# Reading an antibody interface on SdhE

The target is the bacterial FAD assembly factor SdhE, and the binder is an antibody Fv.

Target sequence: MATYDRPGGVEDPLAEQRKRLRFRSWHRGTKEINHLLGTFADDWIERLDAGQLARYEALLENSDPDLYDWITARAPPPSEFDDLLVLMRSVQGKPVTT

Starting design: VH: QVQLQESGPGLVKPSETLSLTCTVSGGSISSGRYLWGWIRQPPGKGLEWIGSIYGNTITGYNPSLKSRVTISVDTSKNQFSLKMNSMTAADTAVYYCARQSILLPSPGPLKLINAFDYWGQGTLVTVSS VL: QSALTQPPSVSGAPGQRVAISCTGSSANIGGGYSVHWYQQLPRTAPKLLIYGNSKRPSGVPDRFSGSQSGTSASLVITGLQPEDEADYFCQSNYGNPLSSVFGTGTKVTVL

Here is the predicted structure of the unmutated complex.
């Protein structure tokens, strides 16, 4: 889709957080994790609600090896991130098995 | 068109483990677009969600059943399975497998829509001596 | 772990309107989780009737409609037909987006 407009034309109070998280998604330690997180953020960060953004920010505090394992379905994520991992993998069309 | 079919024993003795398998045809269980779930219905009663699985690693279980339920996937056979330990007469029910759609509205916030869009025919499991 | 509450039965004559309530709490419907509805004809598996509060899958007549407000949802059948006699279940999430909870079920009788 072209863009997602905020309801009511109100200034987005989360705009700074979205910008920061997009940057952090691209600036990890490996090309692989940069691509996995960065392409998700570029396509979808504007469509996350406040609760999803807070949990995405918490998710990004985890190590690159852990994130890689969770996104590629090699290990289960901590349960608080289950929905985000399902969303991330479902919008990218990736196989859910290892 | 996707189709789901339950298979397994129709009779289980008390205290034993139920093992059911759902075979998926007309679609891939490896698709990242769906969860795969088990639901049961005691005779003459309502629907009870048992659990769902996404891939091999992300599961949700009904809290009242969680201690005795395991759902797993076998991608080589295009199947997912239910094991339920310590069966009692109260577990007598029709057991359904179902596909759970992950639908993303557009435009709008990125949200899961977790509707059960395709169901198996159901298989009656009776727990009796 | 509150089940979604539905009336046990409703009835109407052919052509009439019936409504089925689905009452939840802040843990489910009131927490922003969508409500889905299923029709179960006698001795058959449930069939998805309404999803995402108000959307109809292909093949579902427009006399079936759904809505959500606050902690409750409603399924409305207008122009009631004899073939609508069935059990109806609502469904939403329970406490987290990967769990599911069904309503207690409503038998619709066509008089």
């Amino acid at each position: 889709m072209a863009t997602y407009d905020r309801p009511g034309g109100v200034e987005d109070p989360l705009a700074e957080q979205r910008k920061r998280l997009r940057f952090r998604s691209w600036h990890r330690g490996t090309k692989e994790i940069n691509h996995l997180l960065g392409t998700f953020a570029d396509d979808w960060i504007e469509r996350l609600d406040a609760g999803q953004l807070a949990r995405y920010e918490a998710l990004l505090e985890n190590s690159d090896p852990d994130l890689y394992d969770w996104i590629t379905a090699r290990a289960p994520p901590p349960s608080e991130f289950d929905d985000l991992l399902v969303l991330m993998r479902s919008v990218q069309g990736k196989p859910v098995t290892t | 068109q996707v189709q789901l079919q339950e298979s397994g024993p129709g009779l289980v003795k008390p205290s034993e483990t139920l093992s059911l398998t759902c075979t998926v045809s007309g679609g891939s269980i490896s698709s990242g677009r769906y969860l795969w779930g088990w639901i049961r219905q005691p005779p003459g009663k309502g629907l009870e969600w048992i659990g769902s699985i996404y891939g091999n690693t992300i599961t949700g279980y009904n809290p009242s059943l969680k201690s005795r339920v395991t759902i797993s996937v076998d991608t080589s056979k295009n199947q997912f399975s239910l094991k339920m330990n310590s069966m009692t007469a109260a577990d007598t029910a029709v057991y359904y497998c179902a596909r759970q759609s992950i639908l993303l509205p557009s435009p709008g916030p990125l949200k899961l829509i977790n509707a059960f869009d395709y169901w198996g025919q159901g298989t009656l499991v009776t727990v009796s001596s | 772990q509150s089940a979604l509450t539905q009336p046990p039965s409703v009835s109407g004559a052919p052509g009439q309107r019936v409504a089925i309530s689905c009452t939840g709490s802040s843990a489910n419907i009131g927490g922003g989780y969508s409500v889905h509805w299923y029709q179960q004809l006698p001795r058959t598996a449930p069939k998805l009737l309404i999803y995402g509060n108000s959307k109809r899958p292909s093949g579902v007549p427009d006399r079936f409609s759904g809505s959500q407000s606050g902690t409750s949802a409603s399924l409305v059948i207008t122009g009631l037909q004899p073939e609508d006699e069935a059990d109806y279940f609502c469904q939403s999430n329970y406490g987290n987006p990967l769990s599911s909870v069904f309503g207690t079920g409503t038998k619709v009788t066509v008089l």

Residues are numbered sequentially along each chain. All structures and outcomes here are computed predictions, plausible but unmeasured.

In the starting design, heavy-chain CDR-H3 lays Leu104, Leu110 and Leu112 over the target's Trp44, Leu48, Val86, Leu87 and Val91. The loop's backbone hydrogen-bonds to target Arg47, and its Lys111 forms a salt bridge with target Asp49. Alongside, heavy-chain Tyr54 and Ile58 meet target Val86, while light-chain Pro97 and Leu98 rest on target Asp83 and Asp82, respectively.

## 1. Heavy-chain G32T+P107Y+P109N

Problem: Should this mutant bind worse than the starting design?

Solution: Yes, far worse, by prediction. Heavy-chain Gly32, Pro107 and Pro109 only graze the target, yet replacing them leaves no reliable pose. The prolines may shape CDR-H3, though no single replacement can be blamed.

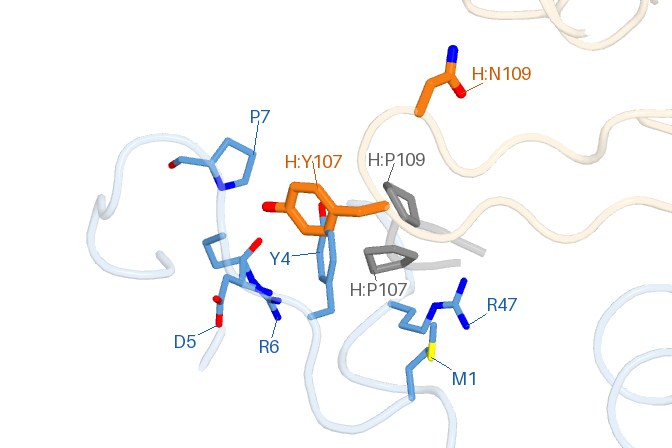
Heavy-chain P107Y+P109N overlaid on the earlier pose near target Tyr4 and Arg47, with old side chains gray, new ones orange and target residues blue. Dashes in these pictures mark polar contacts in a single prediction; the discussion ignores those that don't recur across predictions.

## 2. Light-chain P97S

Problem: Keep or toss, for binding?

Solution: Keep; predicted binding improves, making this the running best. Light-chain Pro97 packs against target Asp83, whereas serine merely brushes it. Light-chain Leu98 now reaches Asp83, and heavy-chain Ser106 hydrogen-bonds to the backbone of target Thr98, although some CDR-H3 contacts disappear. A small polar residue may suit this acidic spot and let its neighbors settle.

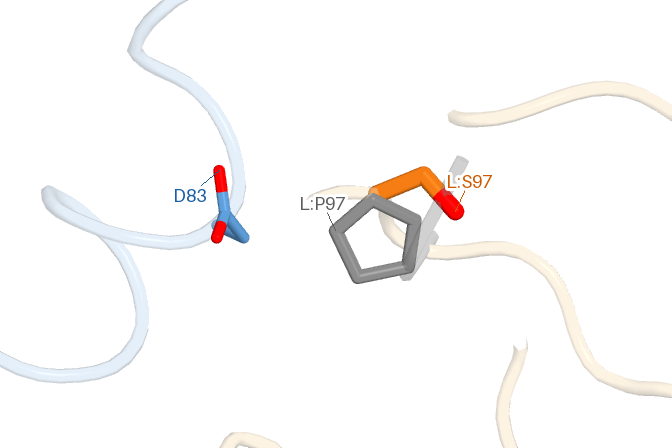
Light-chain P97S beside target Asp83.

## 3. Heavy-chain T59G+P105N+G108A

Problem: Does this mutant retain less affinity than the running best?

Solution: Yes, much less is predicted. Heavy-chain position 105 loses its packing on target Trp44 and its backbone hydrogen bond to Thr97. Heavy-chain Ala108 meets target Tyr4 but lacks the glycine's bond to Arg47, and the pose shifts. Position 59 skims target Asp82 either way, so a distorted CDR-H3 seems the likelier cause.

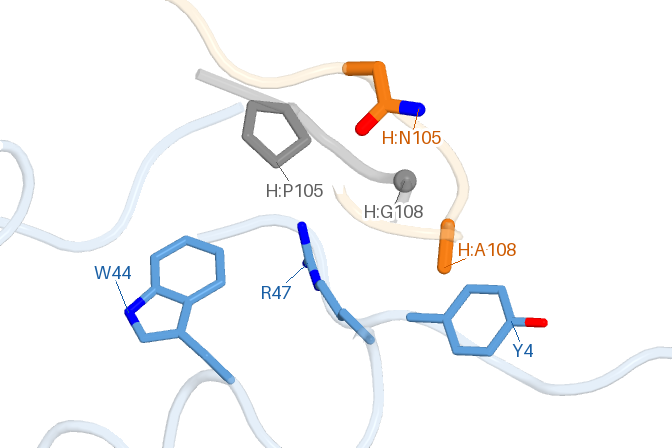
Heavy-chain P105N+G108A near target Tyr4, Trp44 and Arg47.

## 4. Heavy-chain L112D

Problem: Would we expect weaker binding than the running best?

Solution: Yes, the model predicts far weaker binding. Heavy-chain Leu112 packs on target Asp83, Val86 and Leu87; aspartate holds none of them, and the pose moves. A negative charge probably fits poorly against two hydrophobic residues and another acid.

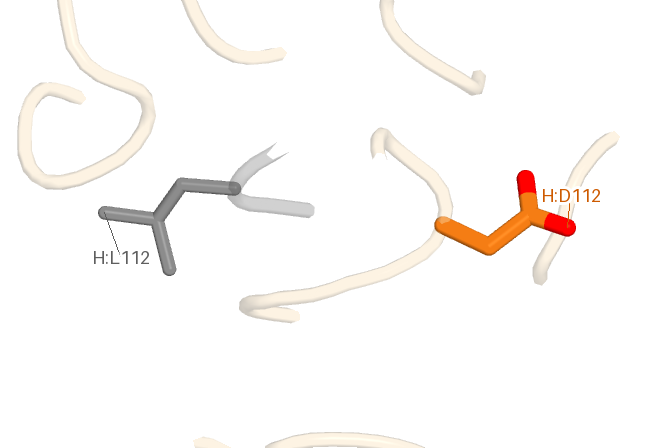
Heavy-chain L112D, with the old binder overlaid on the new pose and no target residue near enough to draw.

## 5. Heavy-chain P105V+P107N and light-chain L98H

Problem: For binding, is this one to keep or toss?

Solution: Toss; predicted binding falls sharply. No dependable pose remains. In the running best, heavy-chain Pro105 sits on target Trp44, Pro107 lies loosely by Arg47, and light-chain Leu98 covers Asp82, Asp83 and Val86. Either a looser CDR-H3 or the loss of leucine's packing could be responsible.

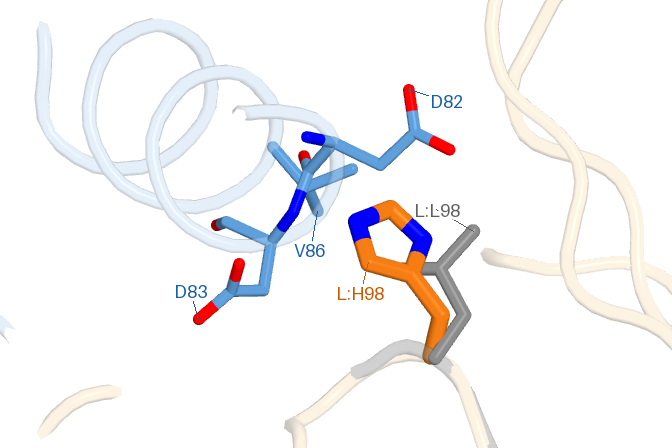
Light-chain L98H overlaid on the earlier pose, beside target Asp82, Asp83 and Val86.

## 6. Heavy-chain L112I

Problem: Is affinity lower than in the running best?

Solution: Yes, it is predicted to be lower. Isoleucine keeps target Asp83 but misses Val86 and Leu87, and nearby heavy-chain Leu110 loses target Phe40 and Leu48. The penalty is milder than with aspartate, suggesting that hydrophobicity helps but leucine's shape matters too.

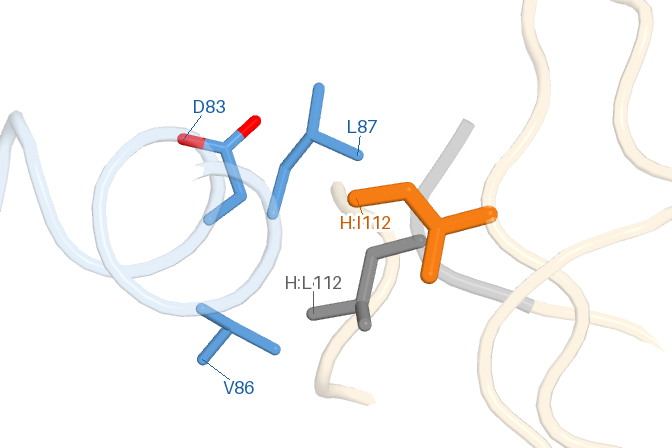
Heavy-chain L112I near target Asp83, Val86 and Leu87.

## 7. Heavy-chain G32A+G55N+G108K

Problem: Should we expect this mutant to bind worse than the running best?

Solution: Yes, far worse. Heavy-chain Ala32 and Asn55 add only glancing contacts around target Arg89. Heavy-chain Lys108 bonds to the backbone of target Glu46 and packs on Arg47, but gives up the glycine's backbone bond to Arg47. Both mutants lacking Gly108 lose that bond, hinting that glycine matters here, though neither isolates it.

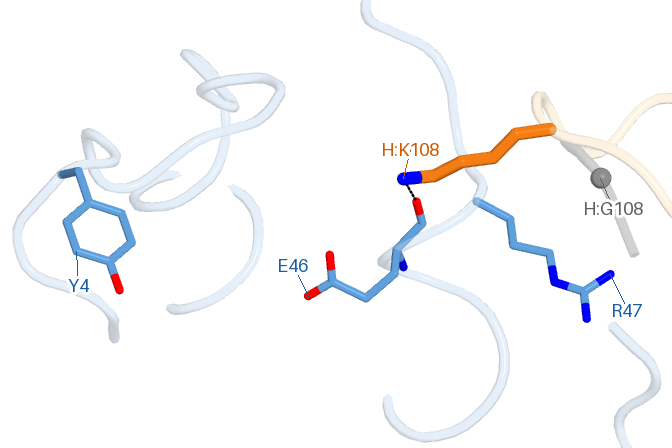
Heavy-chain G108K near target Tyr4, Glu46 and Arg47.

## 8. Heavy-chain L110A

Problem: Keep or toss?

Solution: Keep; computed binding improves, and this becomes the running best. Alanine gives up target Phe40 and Leu87, but keeps Trp44 and Leu48, packs on Arg47, and preserves the backbone hydrogen bonds to Arg47 and Gln52. Heavy-chain Leu104 gains target Trp44, Ser90 and Pro95, while a few contacts elsewhere lapse. Less bulk may let the loop seat better.

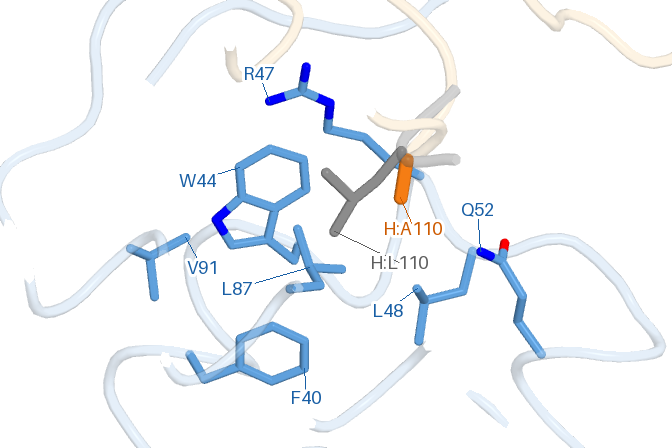
Heavy-chain L110A among target Phe40, Trp44, Arg47, Leu48 and Leu87.

## 9. Heavy-chain R33Q+S106D and light-chain S97I

Problem: Does this mutant hold less affinity than the running best?

Solution: Yes, much less, according to the model. Heavy-chain Gln33 and Asp106 only skim target Lys94 and Arg47, and the residues they replace are scarcely engaged either. Light-chain Ile97 adds packing on target Asp83 and Val86, while heavy-chain Leu104 loses Ser90. These modest changes do not explain so large a drop.

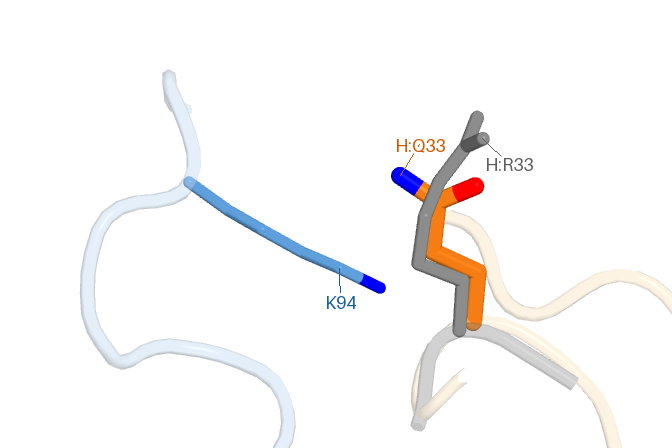
Heavy-chain R33Q beside target Lys94.

## 10. Light-chain S97I

Problem: Should this replacement alone weaken binding relative to the running best?

Solution: Yes, weaker binding is predicted. Unlike the serine, which now has no steady contact, isoleucine packs on target Asp83 and Val86. However, light-chain Leu98 loses Asp83, and heavy-chain Leu104 loses target Ser90 and Pro95. Like the original proline, a nonpolar residue here may hinder better contacts elsewhere.

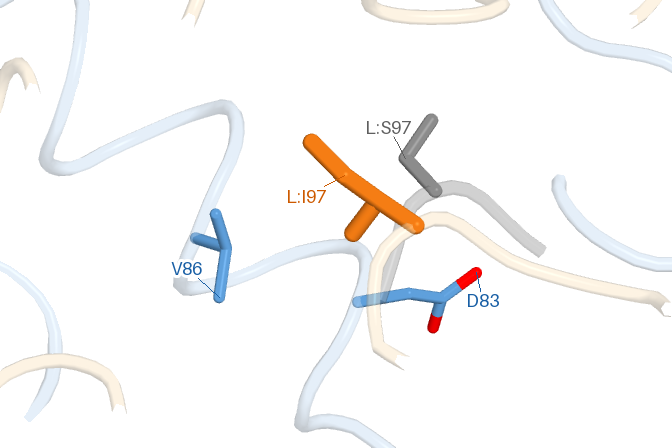
Light-chain S97I against target Asp83 and Val86.

## 11. Heavy-chain R33Q and light-chain Y94E+S97I

Problem: Does binding argue for keeping or tossing this one?

Solution: Toss; modelled binding is far worse. Heavy-chain Gln33 gains a hydrogen bond to the backbone of target Ser90, and light-chain position 94 has no steady contact either way. Ile97 repeats its packing, while heavy-chain Leu104 again loses Ser90 and Pro95, and Ala110 loses target Leu48. Both R33Q mutants fare worse than S97I alone, but each carries another replacement, so Arg33's role remains uncertain.

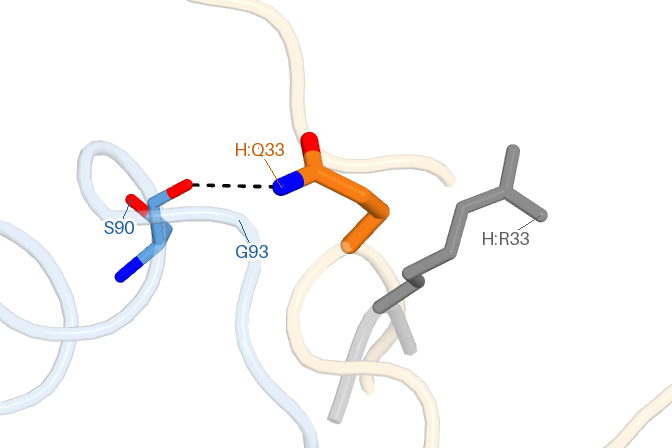
Heavy-chain R33Q near target Ser90 and Gly93.

## 12. Heavy-chain G55Q+P107G and light-chain N96S

Problem: Does this mutant keep less affinity than the running best?

Solution: No, it is predicted to hold more, and becomes the running best. Heavy-chain Gln55 hydrogen-bonds to target Arg89, where glycine had no steady contact. Heavy-chain Gly107 trades proline's packing on target Ala2 for a backbone bond to Arg47, and light-chain Ser96 eases off target Asp83. Both arginines are good donors for the new bonds, but the credit cannot be divided.

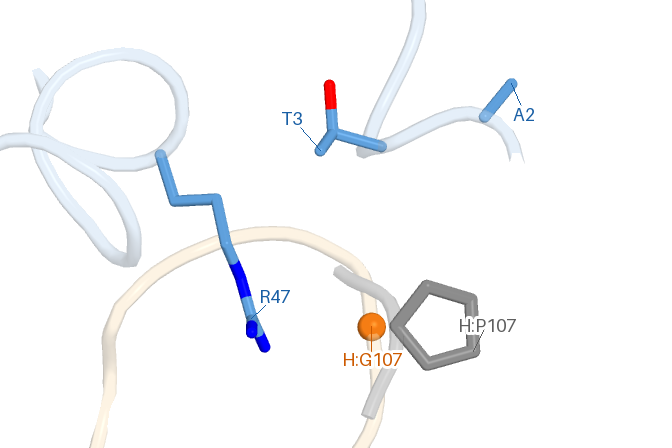
Heavy-chain P107G near target Ala2, Thr3 and Arg47.

## 13. Heavy-chain L104N

Problem: Is this mutant expected to bind worse than the running best?

Solution: Yes, worse. Heavy-chain Leu104 spans target Trp44, Ser90, Val91 and Pro95. Asparagine keeps only Trp44, and neighboring Pro105 loses its hold on that ring. A polar amide seems a poor match for this mostly nonpolar patch.

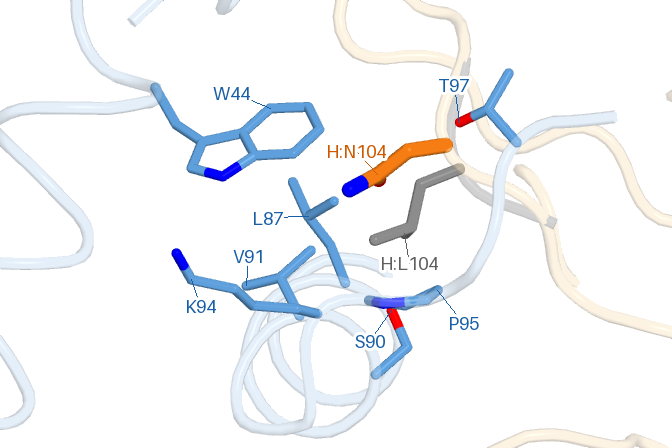
Heavy-chain L104N near target Trp44, Ser90, Val91 and Pro95.

## 14. Heavy-chain I113G

Problem: On binding grounds, keep or toss?

Solution: Toss; predicted binding worsens greatly. Heavy-chain Ile113 has no steady target contact, yet glycine leaves no trustworthy pose. The interface does not explain this; the isoleucine may brace CDR-H3 from within.

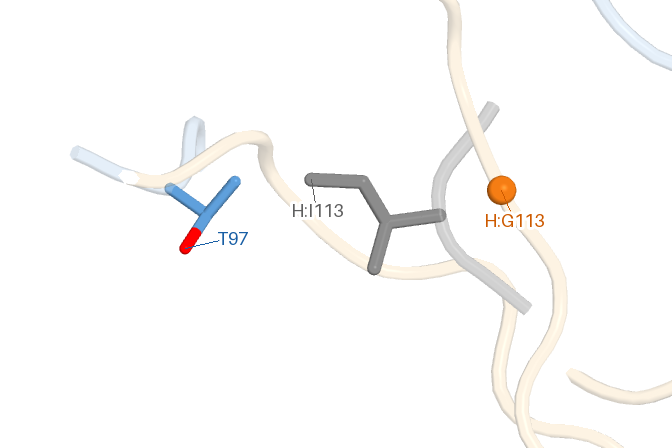
Heavy-chain I113G overlaid on the earlier pose, near target Thr97.

## 15. Heavy-chain L104R

Problem: Does this mutant retain less affinity than the running best?

Solution: Yes, less is predicted. Arginine keeps target Trp44 but loses Ser90, Val91 and Pro95, and brings a positive charge close to Arg47. Since neutral asparagine also falls short, lost hydrophobic packing is the likely common cause.

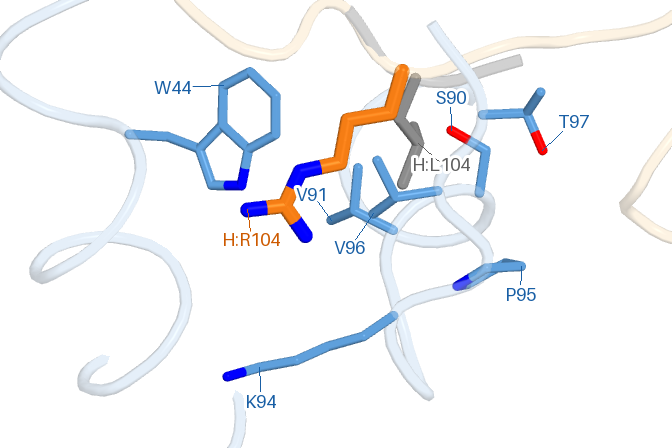
Heavy-chain L104R near target Trp44, Ser90, Val91 and Pro95.

## What SdhE wants from a binder

The best design overall is mutant 12, carrying heavy-chain G55Q+P107G+L110A and light-chain N96S+P97S. Its interface is confidently modelled, and its predicted binding is far better than the starting design's.

Final design: VH: QVQLQESGPGLVKPSETLSLTCTVSGGSISSGRYLWGWIRQPPGKGLEWIGSIYQNTITGYNPSLKSRVTISVDTSKNQFSLKMNSMTAADTAVYYCARQSILLPSGGPAKLINAFDYWGQGTLVTVSS VL: QSALTQPPSVSGAPGQRVAISCTGSSANIGGGYSVHWYQQLPRTAPKLLIYGNSKRPSGVPDRFSGSQSGTSASLVITGLQPEDEADYFCQSNYGSSLSSVFGTGTKVTVL

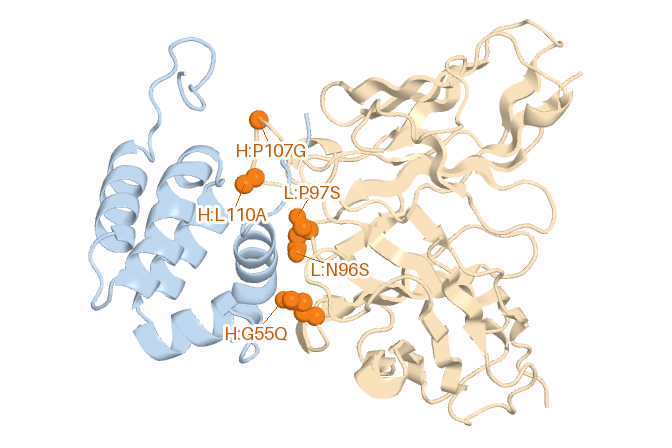
The final complex, with the target pale blue, the binder pale orange and side chains that differ from the start as orange spheres.

The predictions favor leucine at heavy-chain 104, against target Trp44, Val91 and Pro95, and at 112, against Val86 and Leu87. Heavy-chain 110 does better with alanine than leucine, and light-chain 97 with serine than proline or isoleucine.

With less direct evidence, they favor heavy-chain Pro105, Gly107 and Gly108 offering backbone bonds to target Arg47, and Gln55 reaching Arg89. The final interface also keeps heavy-chain Lys111 paired with target Asp49, and heavy-chain Tyr54 and Ile58 and light-chain Leu98 gathered around target Val86.

They disfavor polar or charged replacements for the two CDR-H3 leucines at 104 and 112, isoleucine at 112, nonpolar bulk at light-chain 97, and stripping the side chain from heavy-chain Ile113, which seems to matter without holding the target itself.